Interviewer: What chemical problem does this site pose?

Designer: The target, a DUF3768 domain-containing protein from Rhodobacterales, presents strands that mix aromatic and aliphatic side chains with charged ones, bordered by acidic loops and helices. A binder has to cover the greasy parts without stranding the charges among them. Every structure and binding outcome we discuss is a computed prediction, not a measurement.

Interviewer: The target sequence is: MPIGTSPTDPVPDAARIAAQNDAFRRRMGSVVAGAFHPGGAELHGRVFATAPVAARGRPFVLACLHAVAAVTVFPPEDDPDGLRDFGAMGVEGARVWWKIDLYSDDRLEWGSERPDDPARTYRVLMLLFPEDW

The starting nanobody is: QVQLVESGGGLVQPGGSLRLSCVASGFTFSNYYMNWFRQAPGKEREFVAGVDSRSGRTYYADSVKGRFTVSRDDAKNTVYLQMNSLKPEDTGVYYCKRTGPLLGEVLWGQGTQVTVSS

Folding the sequences together gives this model.
């Protein structure tokens, strides 16, 4: 059974989730992080950098966020569900992974049951080195 | 008691295959990322492969893509690593790792030795 659904509910709309992930990561890579989003729907969430990524310093973290916002290609092997929620990138000579997790709220205890509904979804954009996983 | 127990390691010739298992107990397995790391003597642990909570999405280090497959069976509280086309460079102790939200709630297994040698 897909996350965030019951047997009788419609399956969450993957295309909507992907568009929201695009909007979220692009906003996080701009000057102001927060609730702003294209299309009028409020997207809730935050950025989380692992301790090793954060230890590289704020300029490095900002470079990672800018790189995440600039991603336009999602190879099918790295995006099998079409959610555009993961990627690997080179930033200042380091291999950095990013991932968007979809929670029900900011307590991060449960995955969203309707990840295609912005009002019921809290996003976390993680920045990590592969060894941090 | 919360624990992870790896098994399935051994000695194998280059080009061979092994399947590792990691059995979890004492926590709600489906809520956690499950990962494999490895460590050669005198080196730091390195990420090998991981499988997402609930979605089952898999992730791989570049060095093992196409040769290793990670999977999970939530009904058996078990994560697997199928290792094909093994190389001497794959030699090391393989560790199962659990992580939760924000990559916290870390738990490591005790490890299982994999030796690839002719």
């Amino acid at each position: 059974m897909p996350i965030g659904t019951s047997p009788t509910d419609p399956v969450p709309d993957a295309a909507r989730i992907a568009a929201q992930n695009d909007a979220f990561r692009r906003r996080m890579g701009s000057v102001v992080a927060g609730a702003f989003h294209p299309g009028g729907a409020e997207l809730h969430g935050r950025v989380f950098a692992t301790a090793p990524v954060a230890a590289r310093g704020r300029p490095f973290v900002l470079a990672c966020l800018h790189a995440v916002a600039a991603v336009t290609v999602f190879p099918p092997e790295d995006d099998p569900d079409g959610l555009r929620d993961f990627g690997a990138m080179g930033v200042e000579g380091a291999r950095v992974w990013w991932k968007i997790d979809l929670y029900s709220d900011d307590r991060l205890e449960w995955g969203s049951e309707r990840p295609d509904d912005p009002a019921r979804t809290y996003r976390v954009l993680m920045l990590l080195f592969p060894e941090d996983w | 008691q919360v624990q992870l127990v790896e098994s399935g390691g051994g000695l194998v010739q280059p080009g061979g295959s092994l399947r590792l298992s990691c059995v979890a107990s004492g926590f709600t397995f489906s809520n956690y990322y499950m990962n494999w790391f490895r460590q050669a003597p005198g080196k730091e642990r390195e990420f090998v492969a991981g499988v997402d909570s609930r979605s089952g999405r898999t992730y791989y280090a570049d060095s093992v893509k196409g040769r290793f497959t990670v999977s999970r069976d939530d009904a058996k509280n078990t994560v697997y690593l199928q290792m094909n086309s093994l190389k001497p460079e794959d030699t090391g102790v393989y560790y199962c790792k659990r992580t939760g939200p924000l990559l916290g709630e870390v738990l490591w297994g005790q490890g299982t030795q994999v030796t690839v040698s002719s």

Numbering runs sequentially along each chain, without an antibody scheme. A script picks the swaps, always in the binder, and each round builds on the best design so far, the incumbent. For round one, rate leucine 102 to arginine as positive, negative or null for affinity.

Designer: Strongly negative, the prediction says. The binder's Leu102, in CDR3, rests against the target's Phe48 and Leu108. With arginine, no reliable binding arrangement emerges, so there are no new contacts to describe. A charge probably suits that greasy patch poorly.

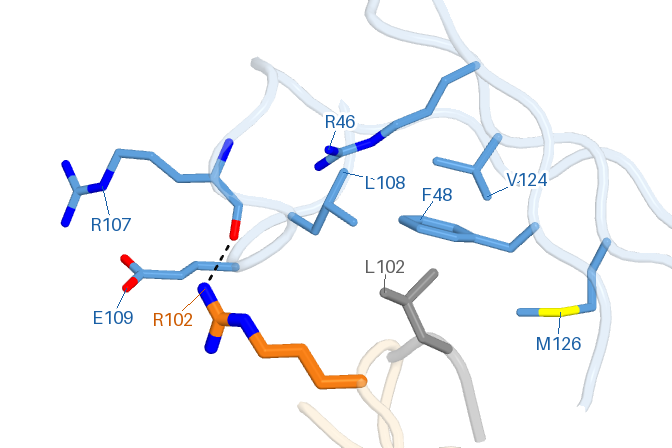
Leucine 102 to arginine near the target's Phe48 and Leu108, with the old side chain gray, the new one orange and target residues blue. Throughout, dashed lines are the polar contacts of just the one model drawn; a bond that most other predictions lack is treated as absent in the text.

Interviewer: Round two combines asparagine 35 to leucine, arginine 54 to glycine and leucine 102 to arginine. True or false: it binds about as well as the incumbent?

Designer: False; it is predicted to bind far worse. The binder's Asn35 in CDR1 touches the target's Trp133, and its Arg54 in CDR2 touches Ile3. The variant finds no dependable fit, but Arg102 does that alone, so we learn little about the other swaps.

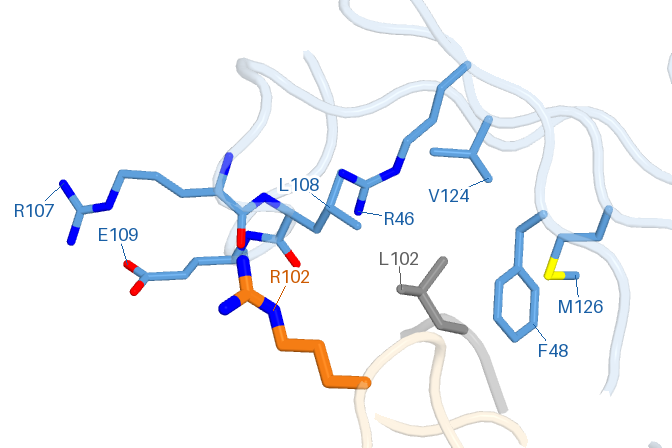
Leucine 102 to arginine, overlaid near the target's Phe48 and Leu108.

Interviewer: Do tyrosine 33 to arginine, lysine 97 to glutamine and proline 101 to isoleucine improve binding in round three?

Designer: No, predicted binding is much worse. The binder's Tyr33 in CDR1 hydrogen-bonds to the target's Asp101 and leans on Trp133. In CDR3, Lys97 bonds to the target's Trp133 backbone and Pro101 meets its Tyr103. The variant's placement is uncertain, and any of the three could be responsible.

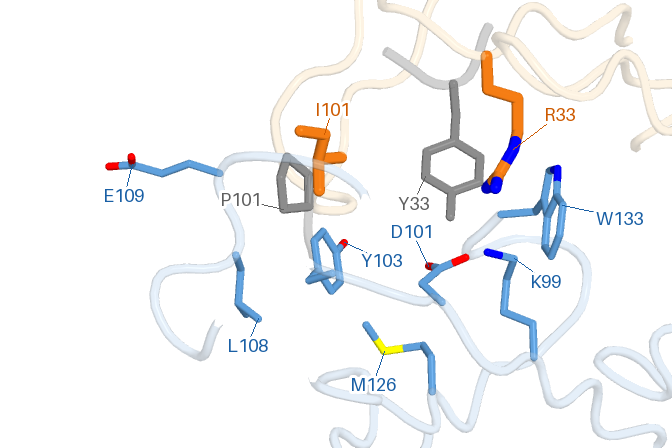
Tyrosine 33 to arginine and proline 101 to isoleucine near the target's Asp101, Tyr103 and Trp133.

Interviewer: Where does round four stand, with aspartate 52 to serine, threonine 99 to asparagine and proline 101 to arginine?

Designer: Far behind the incumbent in the prediction, with no settled complex. The binder's Asp52 in CDR2 forms a salt bridge with the target's Lys99, while Thr99 in CDR3 only grazes the target's Trp133. Losing that bridge or proline's rigidity could each matter.

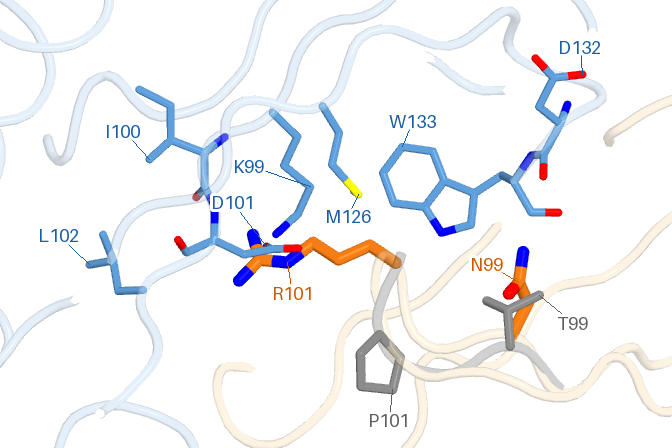
Proline 101 to arginine and threonine 99 to asparagine, overlaid near the target's Asp101 and Trp133.

Interviewer: Rate round five, arginine 57 to phenylalanine.

Designer: Very negative for predicted affinity. The binder's Arg57 in CDR2 pairs with the target's Asp85, hydrogen-bonds to the Asp78 backbone and lies against Pro80 and Phe86. Phenylalanine offers bulk but neither charge nor a hydrogen-bond donor, which may be why the model cannot seat it at this acidic edge.

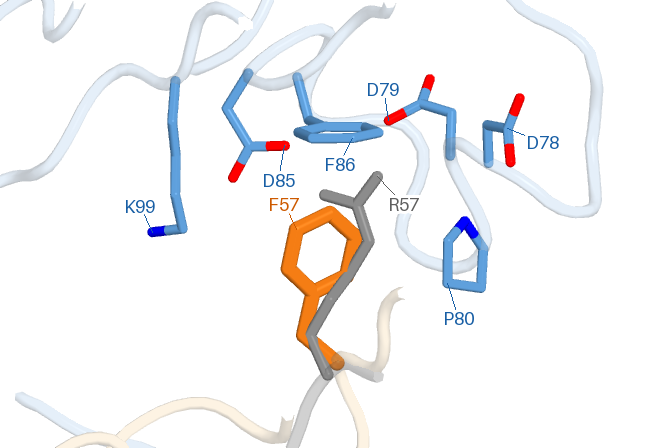
Arginine 57 to phenylalanine, overlaid near the target's Asp78, Asp85 and Phe86.

Interviewer: Round six makes aspartate 52 to asparagine, tyrosine 59 to tryptophan and proline 101 to isoleucine. It matches the incumbent: true or false?

Designer: False; modelled binding is far worse, and the docking is unreliable. The binder's Tyr59 in CDR2 nestles among the target's Phe86, Trp97, Lys99 and Trp133. A larger ring might crowd them, but the accompanying swaps leave the cause open.

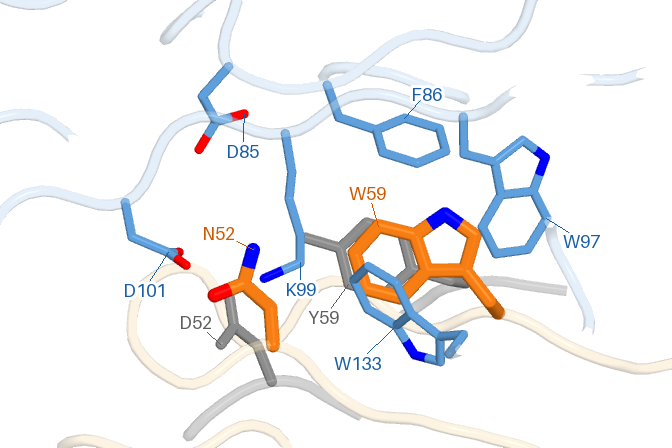
Tyrosine 59 to tryptophan and aspartate 52 to asparagine near the target's Phe86, Trp97 and Lys99.

Interviewer: Does round seven help, with tyrosine 33 to methionine, arginine 54 to tyrosine and arginine 57 to histidine?

Designer: No, expected binding falls sharply, and no clear interface forms. Methionine cannot reproduce Tyr33's bond to the target's Asp101, and histidine is short and mostly uncharged for pairing with its Asp85. Both are plausible costs, neither isolated.

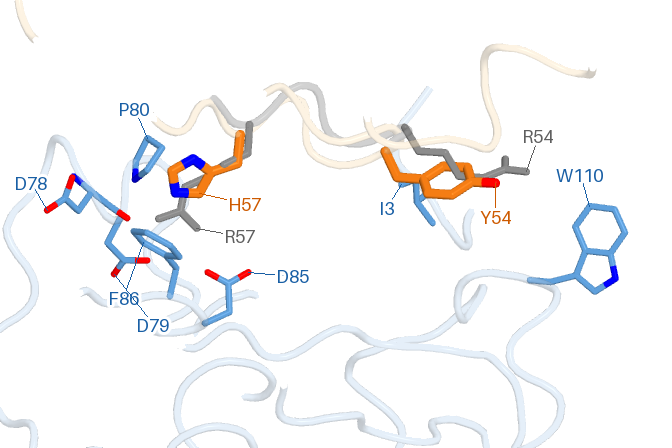
Arginine 57 to histidine and arginine 54 to tyrosine, overlaid near the target's Ile3 and Asp85.

Interviewer: Where do tyrosine 33 to phenylalanine, serine 53 to aspartate and leucine 103 to isoleucine leave round eight?

Designer: Far behind, by prediction, without a trustworthy fit. The binder's Tyr33 loses its hydroxyl, and Ser53 in CDR2, which only brushes the target's Ile3, gains a charge. Leu103 in CDR3, lying against the target's Met126, Asp132 and Trp133, changes shape. Even modest swaps can be costly together.

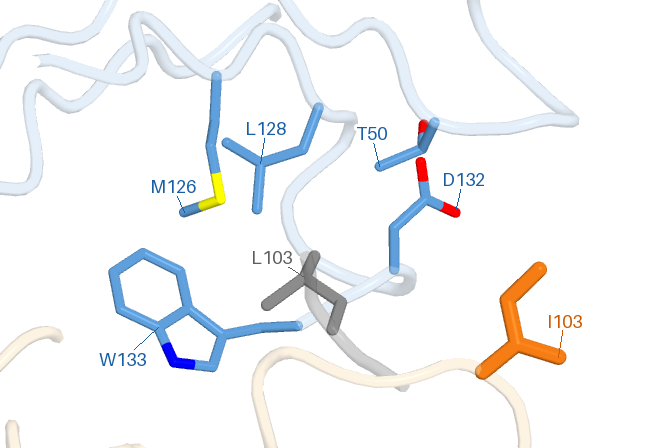
Leucine 103 to isoleucine, overlaid near the target's Met126, Asp132 and Trp133.

Interviewer: Rate round nine: aspartate 52 to glutamate, arginine 54 to glutamate and arginine 57 to lysine.

Designer: Heavily negative in the model, which cannot place the variant with confidence. Binder positions 52 and 57 keep their charges but change reach toward the target's Lys99 and Asp85, while 54 reverses charge. Altered geometry or a more acidic CDR2 could explain it.

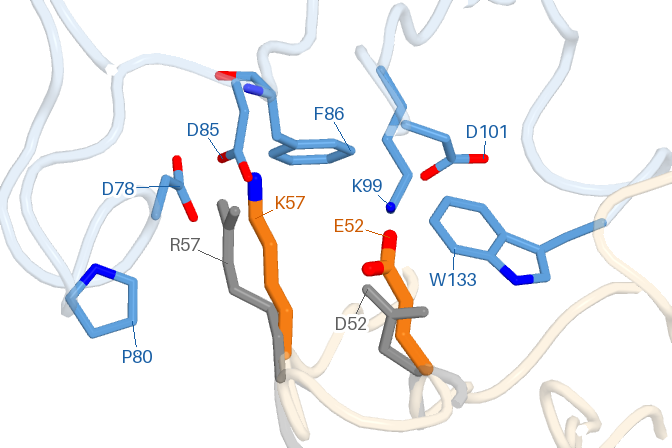
Arginine 57 to lysine and aspartate 52 to glutamate, overlaid near the target's Asp85, Lys99 and Asp101.

Interviewer: Round ten is leucine 103 to histidine. True or false: it and the incumbent bind about equally?

Designer: False; it is predicted to bind better and becomes the incumbent. Like leucine, the binder's His103 contacts the target's Met126 and Trp133. It gives up Asp132, but reaches Leu128 and hydrogen-bonds to Lys99 and the Trp133 backbone. A ring that both packs and bonds seems to suit this partly polar spot.

Elsewhere, the binder's Pro101 gains the target's Leu108. The binder's Asp52 loses its bridge to Lys99, Tyr33 leaves Trp133, and Arg57 leaves Phe86.

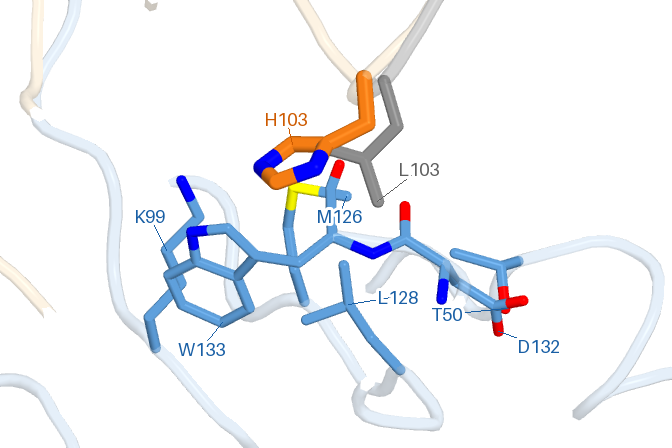
Leucine 103 to histidine among the target's Lys99, Met126, Leu128 and Trp133.

Interviewer: Does arginine 54 to glutamate improve binding in round eleven?

Designer: No, it makes predicted binding much worse. The binder's Arg54 now lies against the target's Trp110, and glutamate yields no credible complex. The binder's Asp52 already sits near the target's Asp101, so another acid may concentrate too much negative charge.

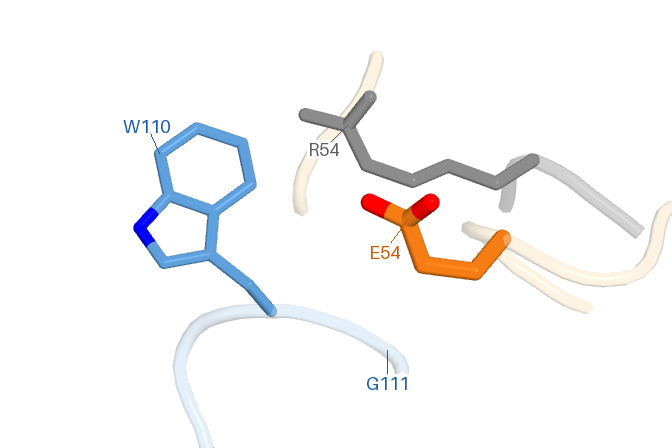
Arginine 54 to glutamate near the target's Trp110 and Gly111.

Interviewer: Where does round twelve stand, with asparagine 31 to serine, aspartate 52 to asparagine and arginine 54 to glutamate?

Designer: Ahead in predicted binding, so all three carry forward with His103. The binder's Asn52 hydrogen-bonds to the target's Asp101, where aspartate faced a like charge. Glu54 trades the target's Trp110 for Asp101, Tyr103 and Gly111, despite sharing Asp101's charge. In CDR1, Asn31 touches the target's Trp110, whereas serine has no lasting partner. The binder's Tyr59 also gains the target's Lys99, and Arg57 lets go of Pro80.

Since Glu54 alone fares badly, context matters. Neutralizing position 52 may make room for its charge, though Ser31's share is not separated.

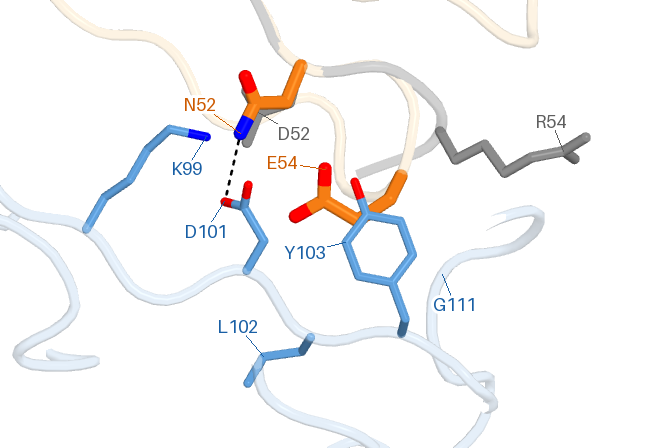
Arginine 54 to glutamate and aspartate 52 to asparagine, overlaid near the target's Asp101, Tyr103 and Gly111.

Interviewer: Rate round thirteen: glutamate 54 to methionine, tyrosine 59 to methionine and threonine 99 to tyrosine.

Designer: Sharply negative, as computed, with no well-defined interface. The binder loses Tyr59's ring against the target's Phe86, Lys99 and Trp133, changes its contact with Tyr103, and gains bulk where Thr99 skims Trp133. The blame cannot be divided.

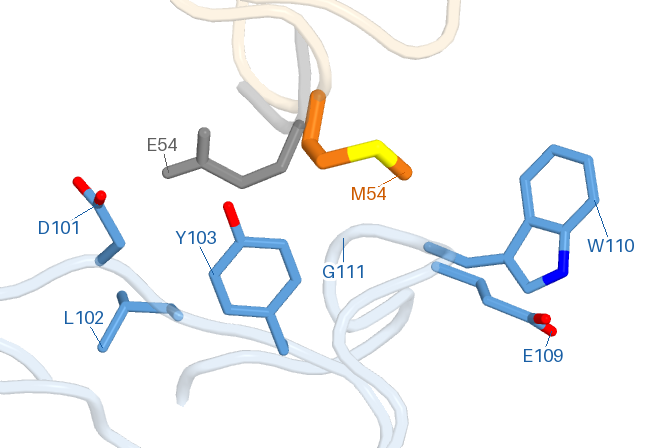
Glutamate 54 to methionine, overlaid near the target's Asp101, Tyr103 and Gly111.

Interviewer: Round fourteen has serine 31 to proline, arginine 57 to glycine and histidine 103 to arginine. About equal to the incumbent, true or false?

Designer: False; expected binding is far worse, and the placement is doubtful. Glycine removes the binder's bridge to the target's Asp85, arginine could put a positive charge beside its Lys99, and proline may strain CDR1.

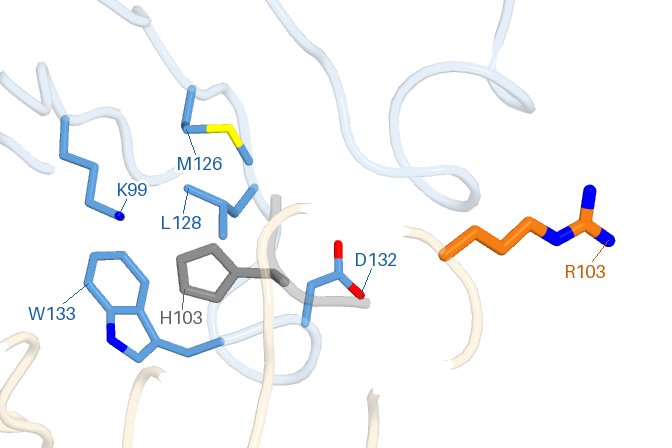
Histidine 103 to arginine, overlaid near the target's Lys99, Met126 and Trp133.

Interviewer: Does glutamate 54 to phenylalanine improve binding in round fifteen?

Designer: No, it is predicted to be roughly neutral, so Glu54 stays. The binder's Phe54 keeps the target's Tyr103 and Gly111 and exchanges Asp101 for Leu102, ending the like-charge encounter. Meanwhile the binder's Tyr33 loses a hydrogen bond to the target's Tyr103 and gains one to Lys99. These changes may cancel, and an acid at 54 appears dispensable.

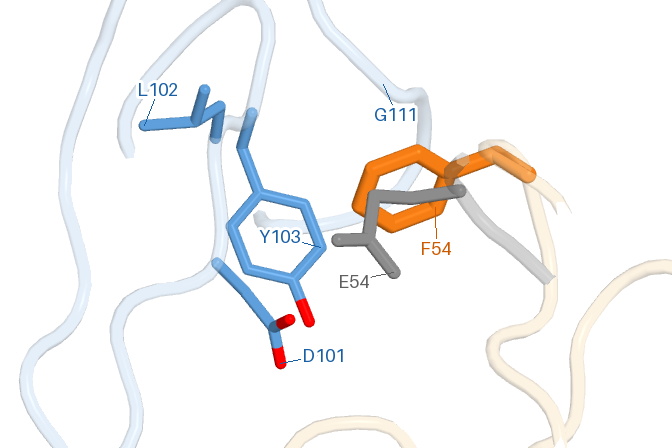
Glutamate 54 to phenylalanine near the target's Leu102, Tyr103 and Gly111.

Interviewer: Where does round sixteen land, with glutamate 54 to arginine, arginine 57 to serine and proline 101 to arginine?

Designer: Far behind in the prediction, with no convincing fit. Serine cannot form Arg57's bridge to the target's Asp85, and the binder's Pro101 no longer offers a compact ring to Tyr103 and Leu108. Restoring Arg54 cannot be judged separately.

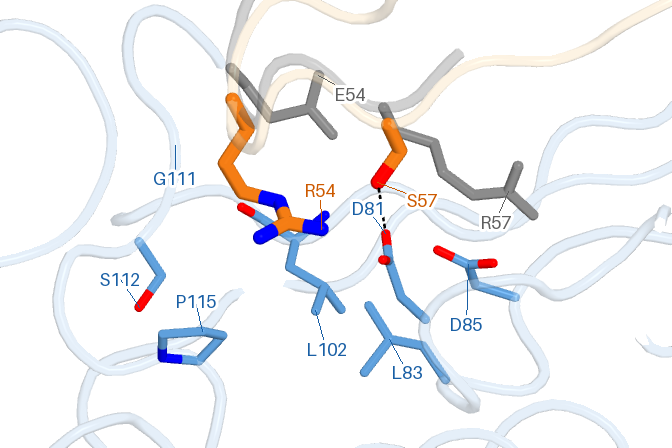
Glutamate 54 to arginine and arginine 57 to serine near the target's Asp85, Leu102 and Gly111.

Interviewer: Rate round seventeen: glutamate 54 to glycine, arginine 57 to glycine and histidine 103 to phenylalanine.

Designer: Deeply negative for modelled affinity, and the complex is unresolved. The glycines strip side chains from CDR2 and may loosen it. Phenylalanine keeps a ring but cannot make histidine's side-chain hydrogen bonds near the target's Lys99 and Trp133. Any of these could contribute.

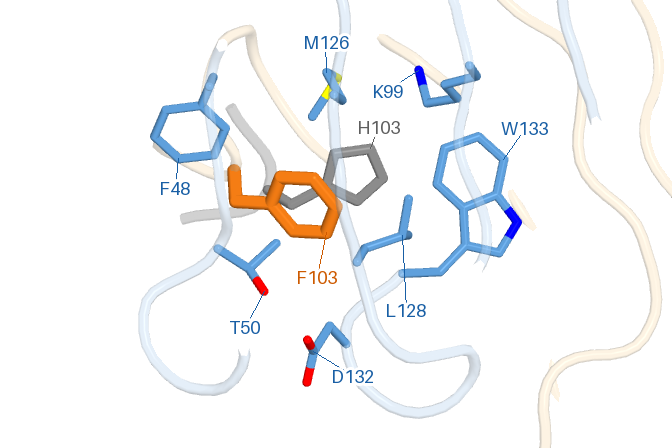
Histidine 103 to phenylalanine among the target's Lys99, Met126, Leu128 and Trp133.

Interviewer: Round eighteen is lysine 97 to leucine. True or false: it binds about like the incumbent?

Designer: False; it is predicted to bind far worse, with no secure placement. The binder's Lys97 now makes only glancing contact with the target's Glu131, Asp132 and Trp133, so direct contacts don't explain the loss. Its charge might complement that acidic end, or it might support CDR3's shape.

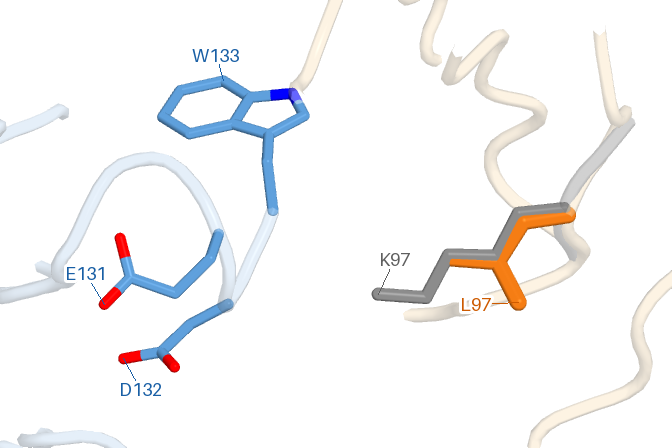
Lysine 97 to leucine, overlaid near the target's Glu131, Asp132 and Trp133.

Interviewer: Which design is best overall?

Designer: The round twelve design, carrying Ser31, Asn52, Glu54 and His103. It is predicted to bind far better than the start, with a confidently modelled interface.

Its sequence is: QVQLVESGGGLVQPGGSLRLSCVASGFTFSSYYMNWFRQAPGKEREFVAGVNSESGRTYYADSVKGRFTVSRDDAKNTVYLQMNSLKPEDTGVYYCKRTGPLHGEVLWGQGTQVTVSS

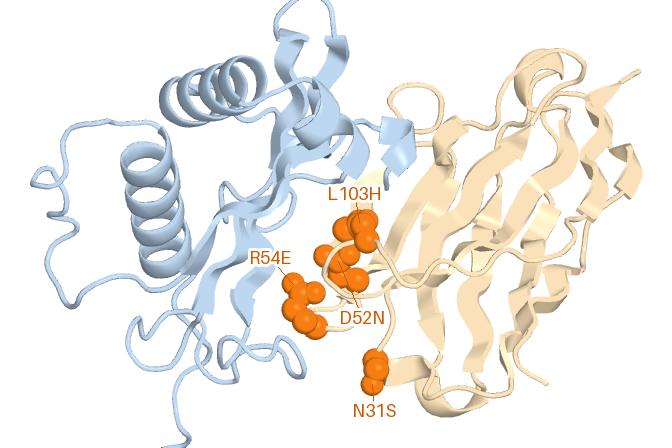
The whole final complex, with the target pale blue, the binder pale orange and side chains that differ from the start as orange spheres.

Interviewer: What does this target want from a binder?

Designer: The predictions favor hydrophobic cover with well-placed polar partners. The binder's Asn35, Phe37, Phe47, Tyr59 and His103 surround the target's Trp133, with histidine also bonding to Lys99. Leu102 and Pro101 cover the target's Phe48, Leu108 and Tyr103. Tyr33 and neutral Asn52 hydrogen-bond to the target's Asp101, and with Asn52 present, position 54 accepts glutamate or phenylalanine.

Arg57 serves the target's Asp85 and Asp78 backbone, while framework Asp62 and Lys65 pair with its Arg95 and Asp78, though that framework pair goes untested. Single swaps warn against arginine at 102, phenylalanine at 57, leucine at 97, and glutamate at 54 while Asp52 remains. The case for keeping Tyr33, Tyr59 and Pro101 is less certain, because they only ever change alongside other residues.